The surface covered by this binder is a patchwork of helices, strands and loops, where aromatic and aliphatic side chains lie among charged ones. It belongs to a DUF4391 domain-containing protein from Flavobacteriaceae, and the binder is a nanobody that meets it with three loops, CDR1, CDR2 and CDR3.

Target sequence: MNYFQLPSQTIKDKSIPKKAFYEYTTSKQKQLFIDVVDKIKWQYKLASDTINLEGIEVQEIQVFEINLKQKKNIESVLPIIEKAIPYHIIFMISFNDEVMLYTSQKHAHPVNENNSVVDWIFKTDWFNRSLRKYTINLKESLDKIFSDFCFQLSNNSDPGSKKNLKELIEKEQKIQELKNQIIRLEAQIKRTKQFNRKQPLNGTLNQLKIELKSII

Starting nanobody: DVQLVESGGGLVQPGGSLRLSCAASGFISSVRVMGWFRQAPGKEREFIGAIIIVLQYIYYAVSEKGRFTISRDNSKNTLYLQMNSLRPEDTAVYYCAAASLSPWGGYKEEDFKYWGQGTLVTVSS

Computed backbone of the complex, before any changes:
């Protein structure tokens, strides 16, 4: 099933045995592979030799399809696959006619460059694959291909502005921080019974909500 | 820790063939990439090629002219380098190396954390 409709030169279409990852799993993660994952397919390779585009920070992008036996959350096993492959990965997770997309931006660990640190995870809800909401646009560079894909998966629509992945991630982090502060403050207000102690908290809550709206 | 031990080096005539082996042992679960390098006398260490273990994806250096073939026996955790049509300029110490992840710059020497002691290949008549 060719959701992204990428050029034939990019097609790998290679089944990867689930057992190839078992050595890297906890017992619980291994059971998820056995019970929930049906097939793992390395579907596309996006690299200079397949698309004639280079990257500076993104050298290659591998596109995987993971077919499920049942519609269950498998996000805990995706890092296992990512750590085994030293490239950026786009996952398409499928069950029947529905798919979700998942990818992560990573950088080298500052102390041990052979390890990576996840900067942010971009993912979608489940959607019907016939809608074709998301695309991989093979333009400019591998860095731009990857950042464009991450922008599509984010809820940040900022047309006409110059976008880069670092700025996108910083914005997503700020949004999450504000949301978390609002949640904590709402809980504190609910626990506060005296009106004169509530009023300053409601003022702060309003300011946080205004700030959040200004960024979204 | 991961231990890498190369073997199979030796003296060979021009046009000959050799097969190098690299046995991996120890904390093998941390190894995701294995590769071959070589260092001729007085020269910098040169990348030959590497394998991404889970994909069986073999990448060769651009300078490689197709005389060398990398393979791996997963059951023995052993990496091989088959060298054919050997020339005097292939004389070098050949090193096996292993990595857990690489930074987004590809297969540079500094990306490989674990190294073998090397095996000498001499191509001479």
């Amino acid at each position: 099933m060719n959701y992204f409709q990428l050029p034939s030169q990019t097609i790998k279409d290679k089944s990867i045995p689930k057992k190839a990852f078992y050595e890297y799993t906890t017992s619980k993660q291994k059971q998820l592979f056995i019970d929930v994952v049906d097939k793992i397919k390395w579907q596309y390779k996006l690299a200079s030799d397949t698309i004639n585009l280079e990257g500076i920070e993104v050298q290659e992008i591998q596109v995987f399809e993971i077919n499920l036996k049942q519609k269950k959350n498998i996000e805990s096993v995706l890092p296992i696959i990512e750590k085994a492959i030293p490239y950026h990965i786009i996952f398409m997770i499928s069950f029947n006619d529905e798919v979700m997309l998942y990818t992560s931006q990573k950088h080298a660990h500052p102390v041990n460059e052979n390890n990576s640190v996840v900067d942010w995870i971009f993912k979608t809800d489940w959607f019907n694959r016939s809608l074709r909401k998301y695309t991989i646009n093979l333009k400019e560079s591998l860095d731009k291909i990857f950042s464009d894909f991450c922008f599509q998966l984010s809820n940040n629509s900022d047309p006409g502005s110059k976008k880069n992945l670092k700025e996108l991630i910083e914005k997503e982090q700020k949004i999450q921080e504000l949301k978390n502060q609002i949640i904590r403050l709402e809980a504190q207000i609910k626990r506060t019974k005296q009106f004169n102690r509530k009023q300053p908290l409601n003022g702060t809550l309003n300011q946080l909500k205004i700030e959040l709206k200004s960024i979204i | 820790d991961v231990q890498l031990v190369e073997s199979g080096g030796g003296l060979v005539q021009p046009g000959g063939s050799l097969r190098l082996s690299c046995a991996a042992s120890g904390f093998i679960s941390s190894v995701r990439v294995m590769g071959w390098f070589r260092q001729a006398p007085g020269k910098e260490r040169e990348f030959i090629g590497a394998i991404i273990i889970v994909l069986q994806y073999i990448y060769y250096a651009v300078s490689e002219k197709g005389r060398f073939t990398i393979s791996r026996d997963n059951s023995k955790n052993t990496l091989y380098l088959q060298m054919n049509s050997l020339r005097p300029e292939d004389t070098a110490v050949y090193y096996c190396a292993a990595a857990s992840l690489s930074p987004w710059g590809g297969y540079k020497e500094e990306d490989f954390k674990y190294w073998g002691q090397g095996t000498l290949v001499t191509v001479s008549s």

Every structure and binding effect described here is computed, not measured. Each variant makes one or two swaps in the template, meaning the best nanobody design so far.

What does L55E/S102D do? In CDR2, L55 lies against target I16, W42, F64 and I85, and its backbone hydrogen-bonds to K14. In CDR3, S102 grazes target P86 and N114. The pair is strongly disfavored by the calculation and is dropped. No reliable pose emerges, so new contacts are unknown. Placing a carboxylate in a hydrophobic patch is a plausible cost, though either swap could be responsible.

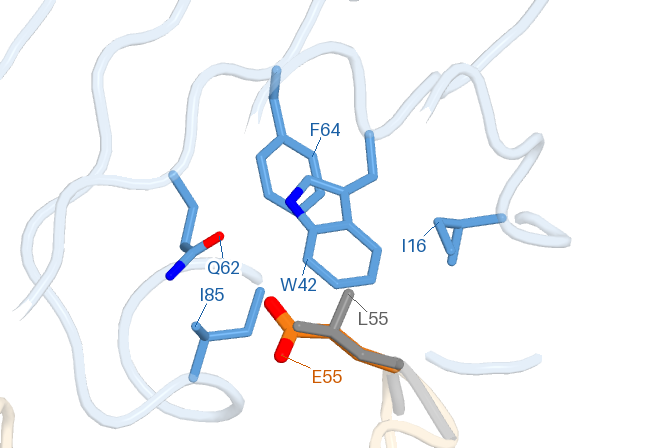
L55E is laid onto the earlier pose, with the old side chain gray, the new one orange, and target I16, W42, Q62, F64 and I85 blue. These views use one predicted model apiece and draw its polar contacts as dashes; the text goes by what most predictions agree on, which may be fewer bonds.

How does V31I/Y57E fare? V31 in CDR1 brushes target Y24, while Y57 in CDR2 contacts target W42, K45, E60 and Y87, hydrogen-bonding to K45 and E60. This variant is superior by the score and becomes the template. I31 still only brushes Y24, but E57 forms salt bridges with target K12 and K45 and stays against W42. Binder Y59 gains a hydrogen bond to target E60, and CDR1 gains contacts with target E23 and Y24. An acid probably suits the neighboring lysines, although the two swaps are not tested apart.

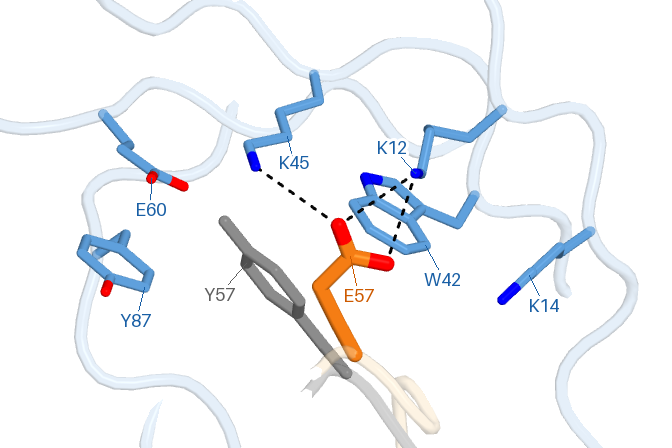
Y57E is shown with target K12, K14, W42, K45, E60 and Y87.

What follows from Y59F? This CDR2 tyrosine rests on target E60 and Y87 and hydrogen-bonds to E60. Removing its hydroxyl is expected to reduce affinity sharply, so Y59 stays. F59 touches target K45 and Y87 but has no bond to E60, and contacts made by binder F27, S30 and S102 also go. The hydroxyl seems to help hold the wider interface in position.

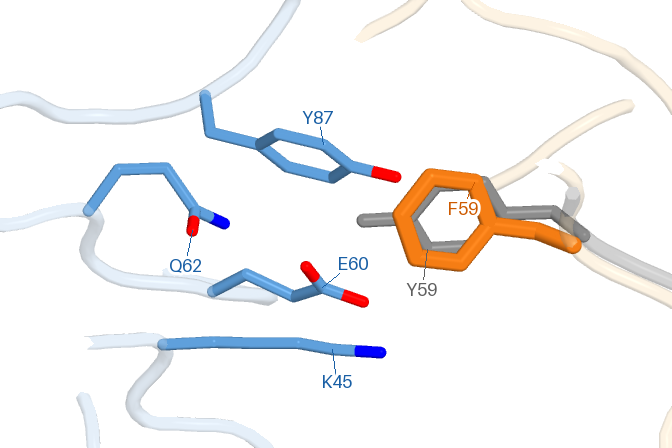
Y59F appears beside target K45, E60, Q62 and Y87.

What is the effect of R32K/P103T? R32 in CDR1 leans on target Y24 and A84, and P103 in CDR3 skims target P86 and N114. Together the swaps are predicted to be very harmful, and neither is kept. K32 contacts target K83 and A84, while T103 only skims P86. Binder F27, S30 and V54 lose contacts too. A loosened CDR1 may be the cause, but the blame cannot be divided.

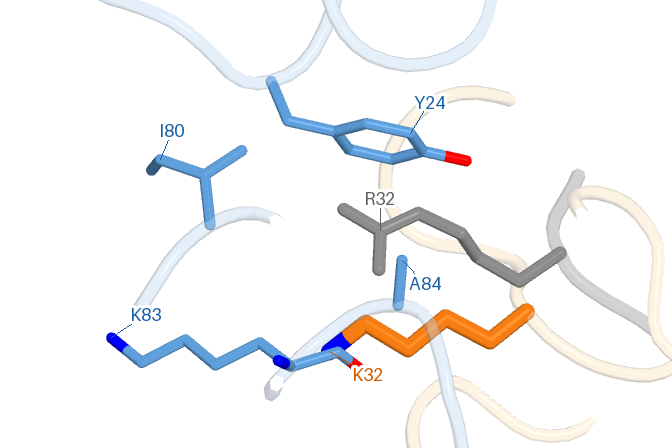
R32K is drawn with target Y24, I80, K83 and A84.

How does the design respond to Y107F? Y107 in CDR3 hydrogen-bonds to target Y87. The swap is predicted to be harmless but brings no gain, so the template stands. F107 makes only faint contact with Y87, while binder Q56 and E57 gain polar contacts with target K14, and binder Y59 with target Q62. The lost bond is apparently either dispensable or offset.

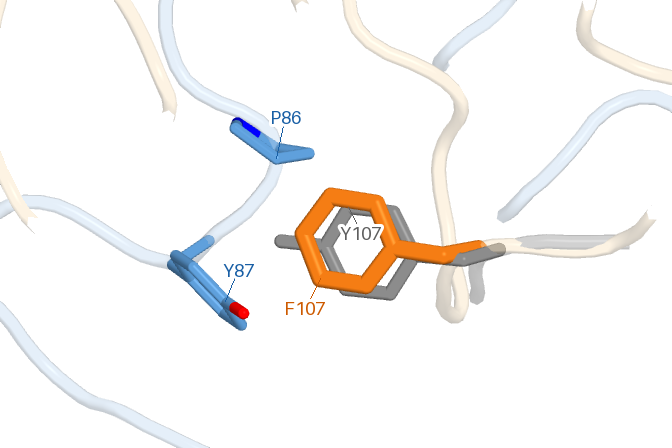
Y107F is shown next to target P86 and Y87.

What comes of D111V? This CDR3 aspartate touches target N114 and bonds to it through the binder backbone. The calculation favors the swap, and V111 joins the template. Valine keeps the contact without the hydrogen bond. Meanwhile binder P103 settles onto target P86 and binder W104 reaches target N115, though binder I52 leaves target Y87. The benefit may come from a better seated CDR3, since valine itself adds no new partner.

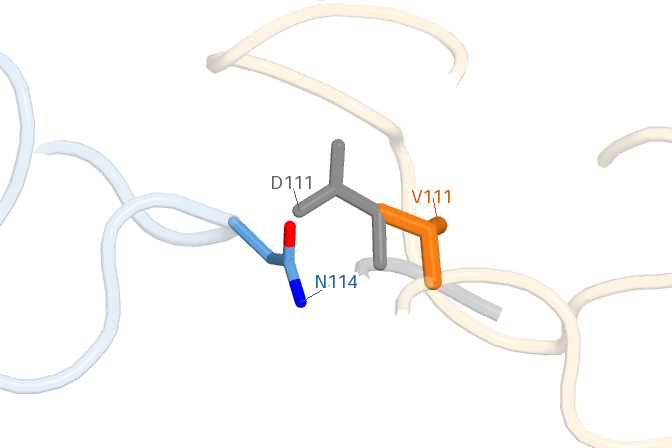
D111V is shown with target N114.

Does I52Y change the prediction? I52 in CDR2 sits against target P86. The variant is inferior by the score and is set aside. Y52 still meets P86, but CDR3 rearranges: P103 moves from target P86 to N114, W104 loses target H107 and N115, and G105 and K108 gain hydrogen bonds. The larger ring may crowd the neighboring loop.

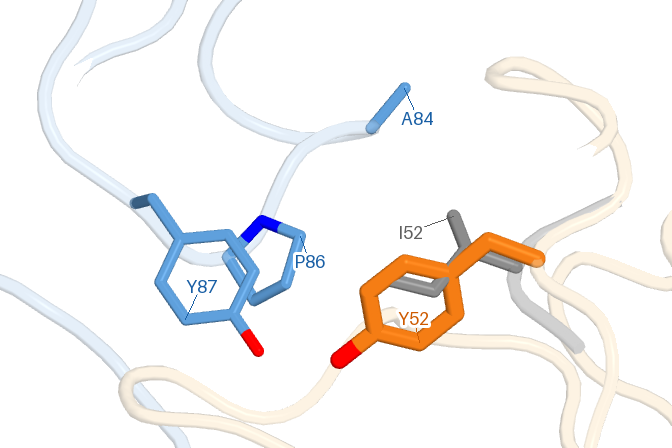
I52Y appears with target A84, P86 and Y87.

Where does L55Y leave the design? Binder L55 now contacts target W42, F64 and I85, with its backbone bonded to K14. By the score the variant is about level with the template, which keeps leucine. Y55 preserves those contacts, adds target I16 and hydrogen-bonds to target Q62, while binder E57 loses its bridge to target K45. The patch seems to have room for an aromatic ring, but added contacts need not mean a net gain.

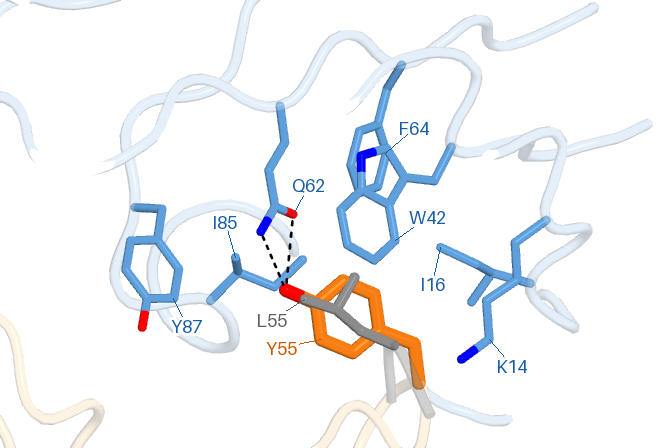
L55Y is drawn among target K14, I16, W42, Q62, F64, I85 and Y87.

What happens with Y59F/S102G? Binder Y59 hydrogen-bonds to target E60 and Q62 and touches Y87. Binder S102 bonds to the backbone of target K83 and A84 and lies along A84, I85 and P86. A large reduction in affinity is expected, and the pair is discarded. F59 rests on target K45, E60 and Y87 without hydrogen bonds, and G102 has only a backbone bond to target K83. Since Y59F alone fares badly, the missing tyrosine hydroxyl could be explanation enough.

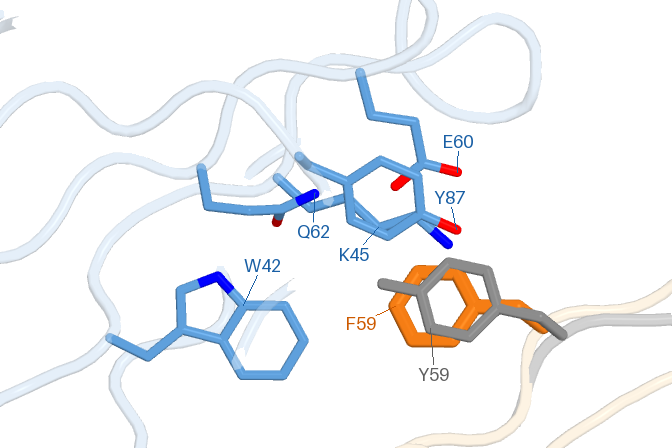
Y59F is shown with target W42, K45, E60, Q62 and Y87.

How does L55I/W104P compare? Binder L55 occupies the patch around target W42, and W104 in CDR3 spreads across target P86, Y87, H88, K106, H107, A108, N115 and S116. The calculation disfavors this pair, leaving the template unchanged. I55 trades target F64 for I16, and P104 reaches only target A108 and S116. Binder P103 also leaves target P86. Losing the broad tryptophan surface with little to replace it here may be the cost, though I55 could contribute.

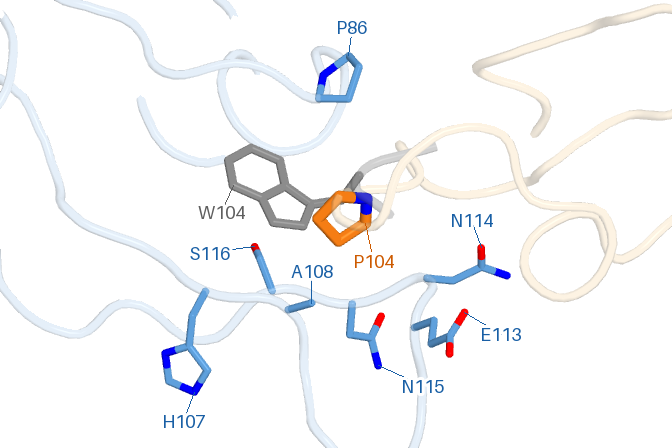
W104P appears with target P86, H107, A108, E113, N114, N115 and S116.

What about S30D/I52L? S30 in CDR1 is in slight contact with target E23 and Y24, and binder I52 rests on target P86. The variant is far inferior by the score and is not retained. D30 has no stable partner, L52 still touches P86, and binder S102, G105 and Y107 lose contacts. An acid near target E23, or altered branching beside P86, might unsettle the fit, but the contacts do not clearly explain so large a drop.

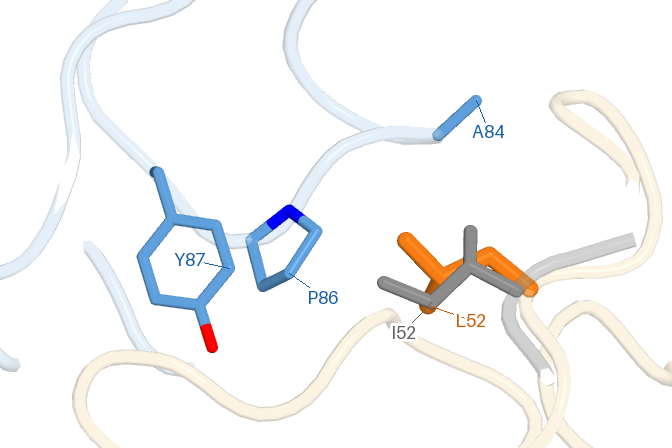
I52L is drawn beside target A84, P86 and Y87.

What does the calculation make of Y59E/Y107H? Binder Y59 bonds to target E60 and Q62, and binder Y107 to target Y87. The swaps are predicted to be very harmful, so both tyrosines remain. E59 forms a salt bridge with target K45 and a hydrogen bond to Y87, yet sits close to the like charge of E60. H107 finds no lasting contact, and binder W104 leaves target P86 and Y87. Repulsion between the acids may outweigh the new bridge, with H107 possibly adding to the loss.

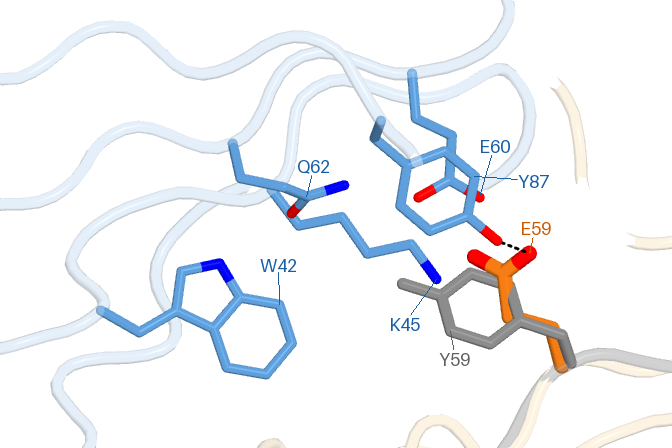
Y59E is shown among target W42, K45, E60, Q62 and Y87.

How does E57K turn out? Binder E57 touches target W42 and forms salt bridges with K12, K14 and K45. Reversing its charge is expected to reduce affinity greatly, and glutamate stays. K57 pairs with target E60 and bonds to Y87, but gives up the lysine bridges and lies near the positive K45. This single swap supports the inference that the lysine cluster prefers a negative partner.

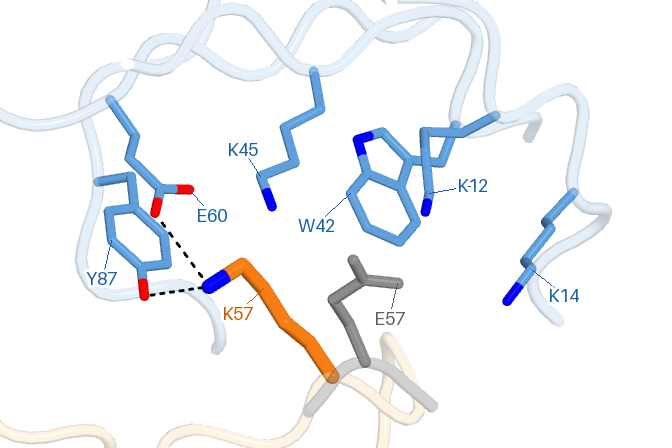
E57K appears with target K12, K14, W42, K45, E60 and Y87.

What results from P103T/W104P? Binder P103 rests on target P86, while binder W104 spans target P86 to H88, K106 to A108, N115 and S116. The pair is predicted to be helpful and enters the template. The pose shifts, placing T103 against target K106 and H107, and P104 against target Y87 and H88. Binder I31 gains a backbone bond to target Y24, although binder R32 approaches the like charge of target K83. Each swap appears earlier in a losing variant with a different partner. Together they seem to reshape the loop and share out much of the surface that tryptophan covered.

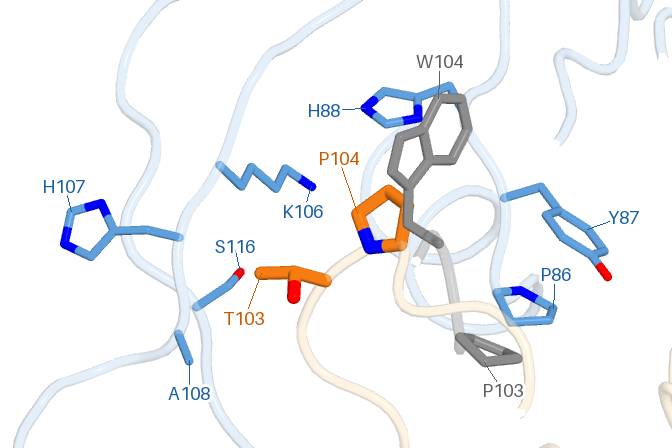
P103T and W104P are shown with target P86, Y87, H88, K106 and H107, the old binder laid onto the new pose.

Does S29F/I31V make a difference? In CDR1, S29 grazes target E23 and Y24, and the I31 backbone bonds to Y24. The calculation strongly disfavors the variant, so it goes no further. Neither F29 nor V31 holds a consistent contact, binder V54 loses target Y24, and binder L101 loses target A84. CDR1 appears to disengage, but the return to valine cannot be separated from the added ring.

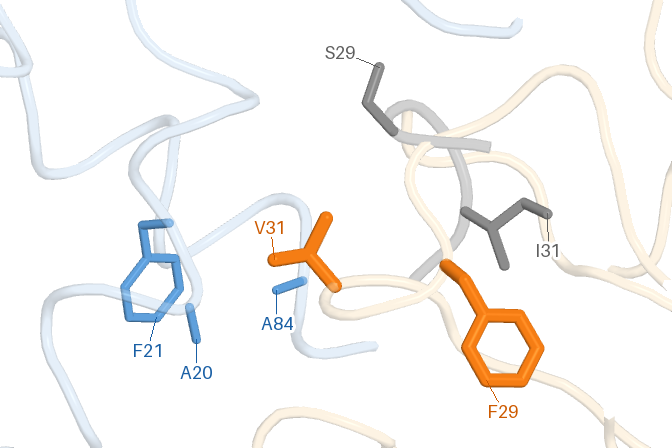
S29F and I31V are drawn with target A20, F21 and A84, the old binder laid onto the new pose.

What does G105D bring? G105 in CDR3 shares a backbone-to-backbone hydrogen bond with target P86. By the score this swap is far inferior, and glycine is retained. D105 loses the bond and only brushes target P86 and A108, while binder Q56 loses its bond to target K14. New contacts from binder L101 and S102 do not compensate. Glycine probably allows a close approach or a backbone turn that aspartate cannot match.

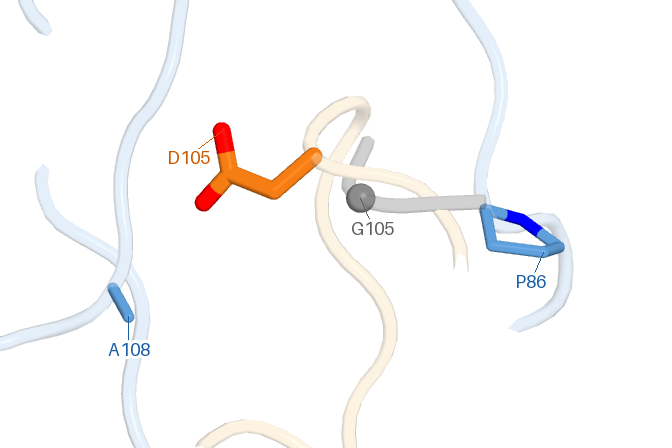
G105D appears beside target P86 and A108.

How does S100L fare? S100 in CDR3 hydrogen-bonds to target N114. Affinity is expected to stay about the same, and the swap is not adopted. L100 lies against N114 instead of bonding to it, which suggests that either kind of contact serves here.

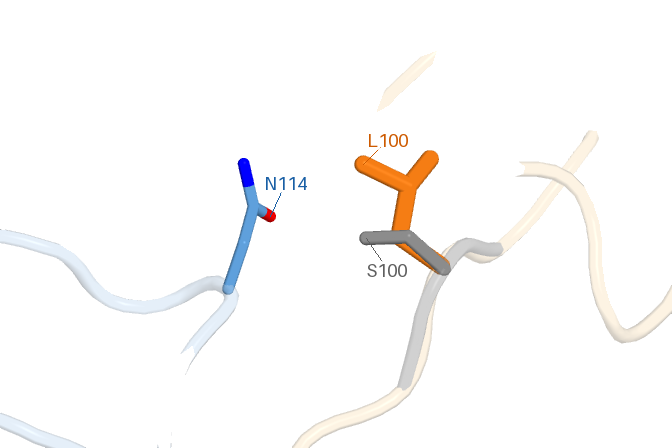
S100L is shown with target N114.

The best design overall carries V31I/Y57E/P103T/W104P/D111V. It is far superior to the starting nanobody by the score, and its interface is predicted with confidence.

Final nanobody: DVQLVESGGGLVQPGGSLRLSCAASGFISSIRVMGWFRQAPGKEREFIGAIIIVLQEIYYAVSEKGRFTISRDNSKNTLYLQMNSLRPEDTAVYYCAAASLSTPGGYKEEVFKYWGQGTLVTVSS

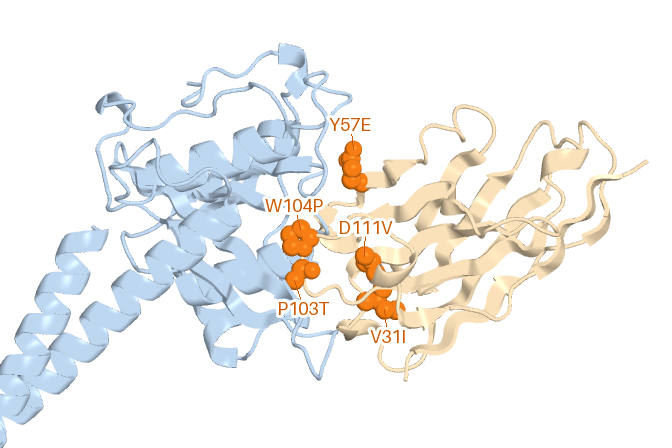
The whole final complex has the target in pale blue and the binder in pale orange, with side chains that differ from the start as orange spheres.

Against this target, the predictions favor a CDR2 that combines hydrophobic contact with well-placed polar groups. Binder position 55 suits leucine or tyrosine in the patch around target W42 and I85. Position 57 suits glutamate, facing target K12 and K14, and position 59 calls for tyrosine, whose hydroxyl reaches target E60 and Q62. Isoleucine is the best of the residues tried at position 52, beside target P86.

In CDR3, they favor T103 and P104 as a pair, covering target K106, H107, Y87 and H88, followed by a glycine at 105 whose backbone bonds to target P86. Valine is preferred to aspartate at binder position 111, while 100 tolerates leucine and 107 tolerates phenylalanine in the templates tested. In CDR1, the favored arrangement keeps I31 and R32 against target Y24.

The swaps most clearly predicted to weaken binding are lysine at binder position 57, loss of the hydroxyl at 59, tyrosine at 52 and aspartate at 105. Acids at 30, 55, 59 and 102, phenylalanine at 29 and lysine at 32 also look unwise, although that evidence comes only from paired swaps.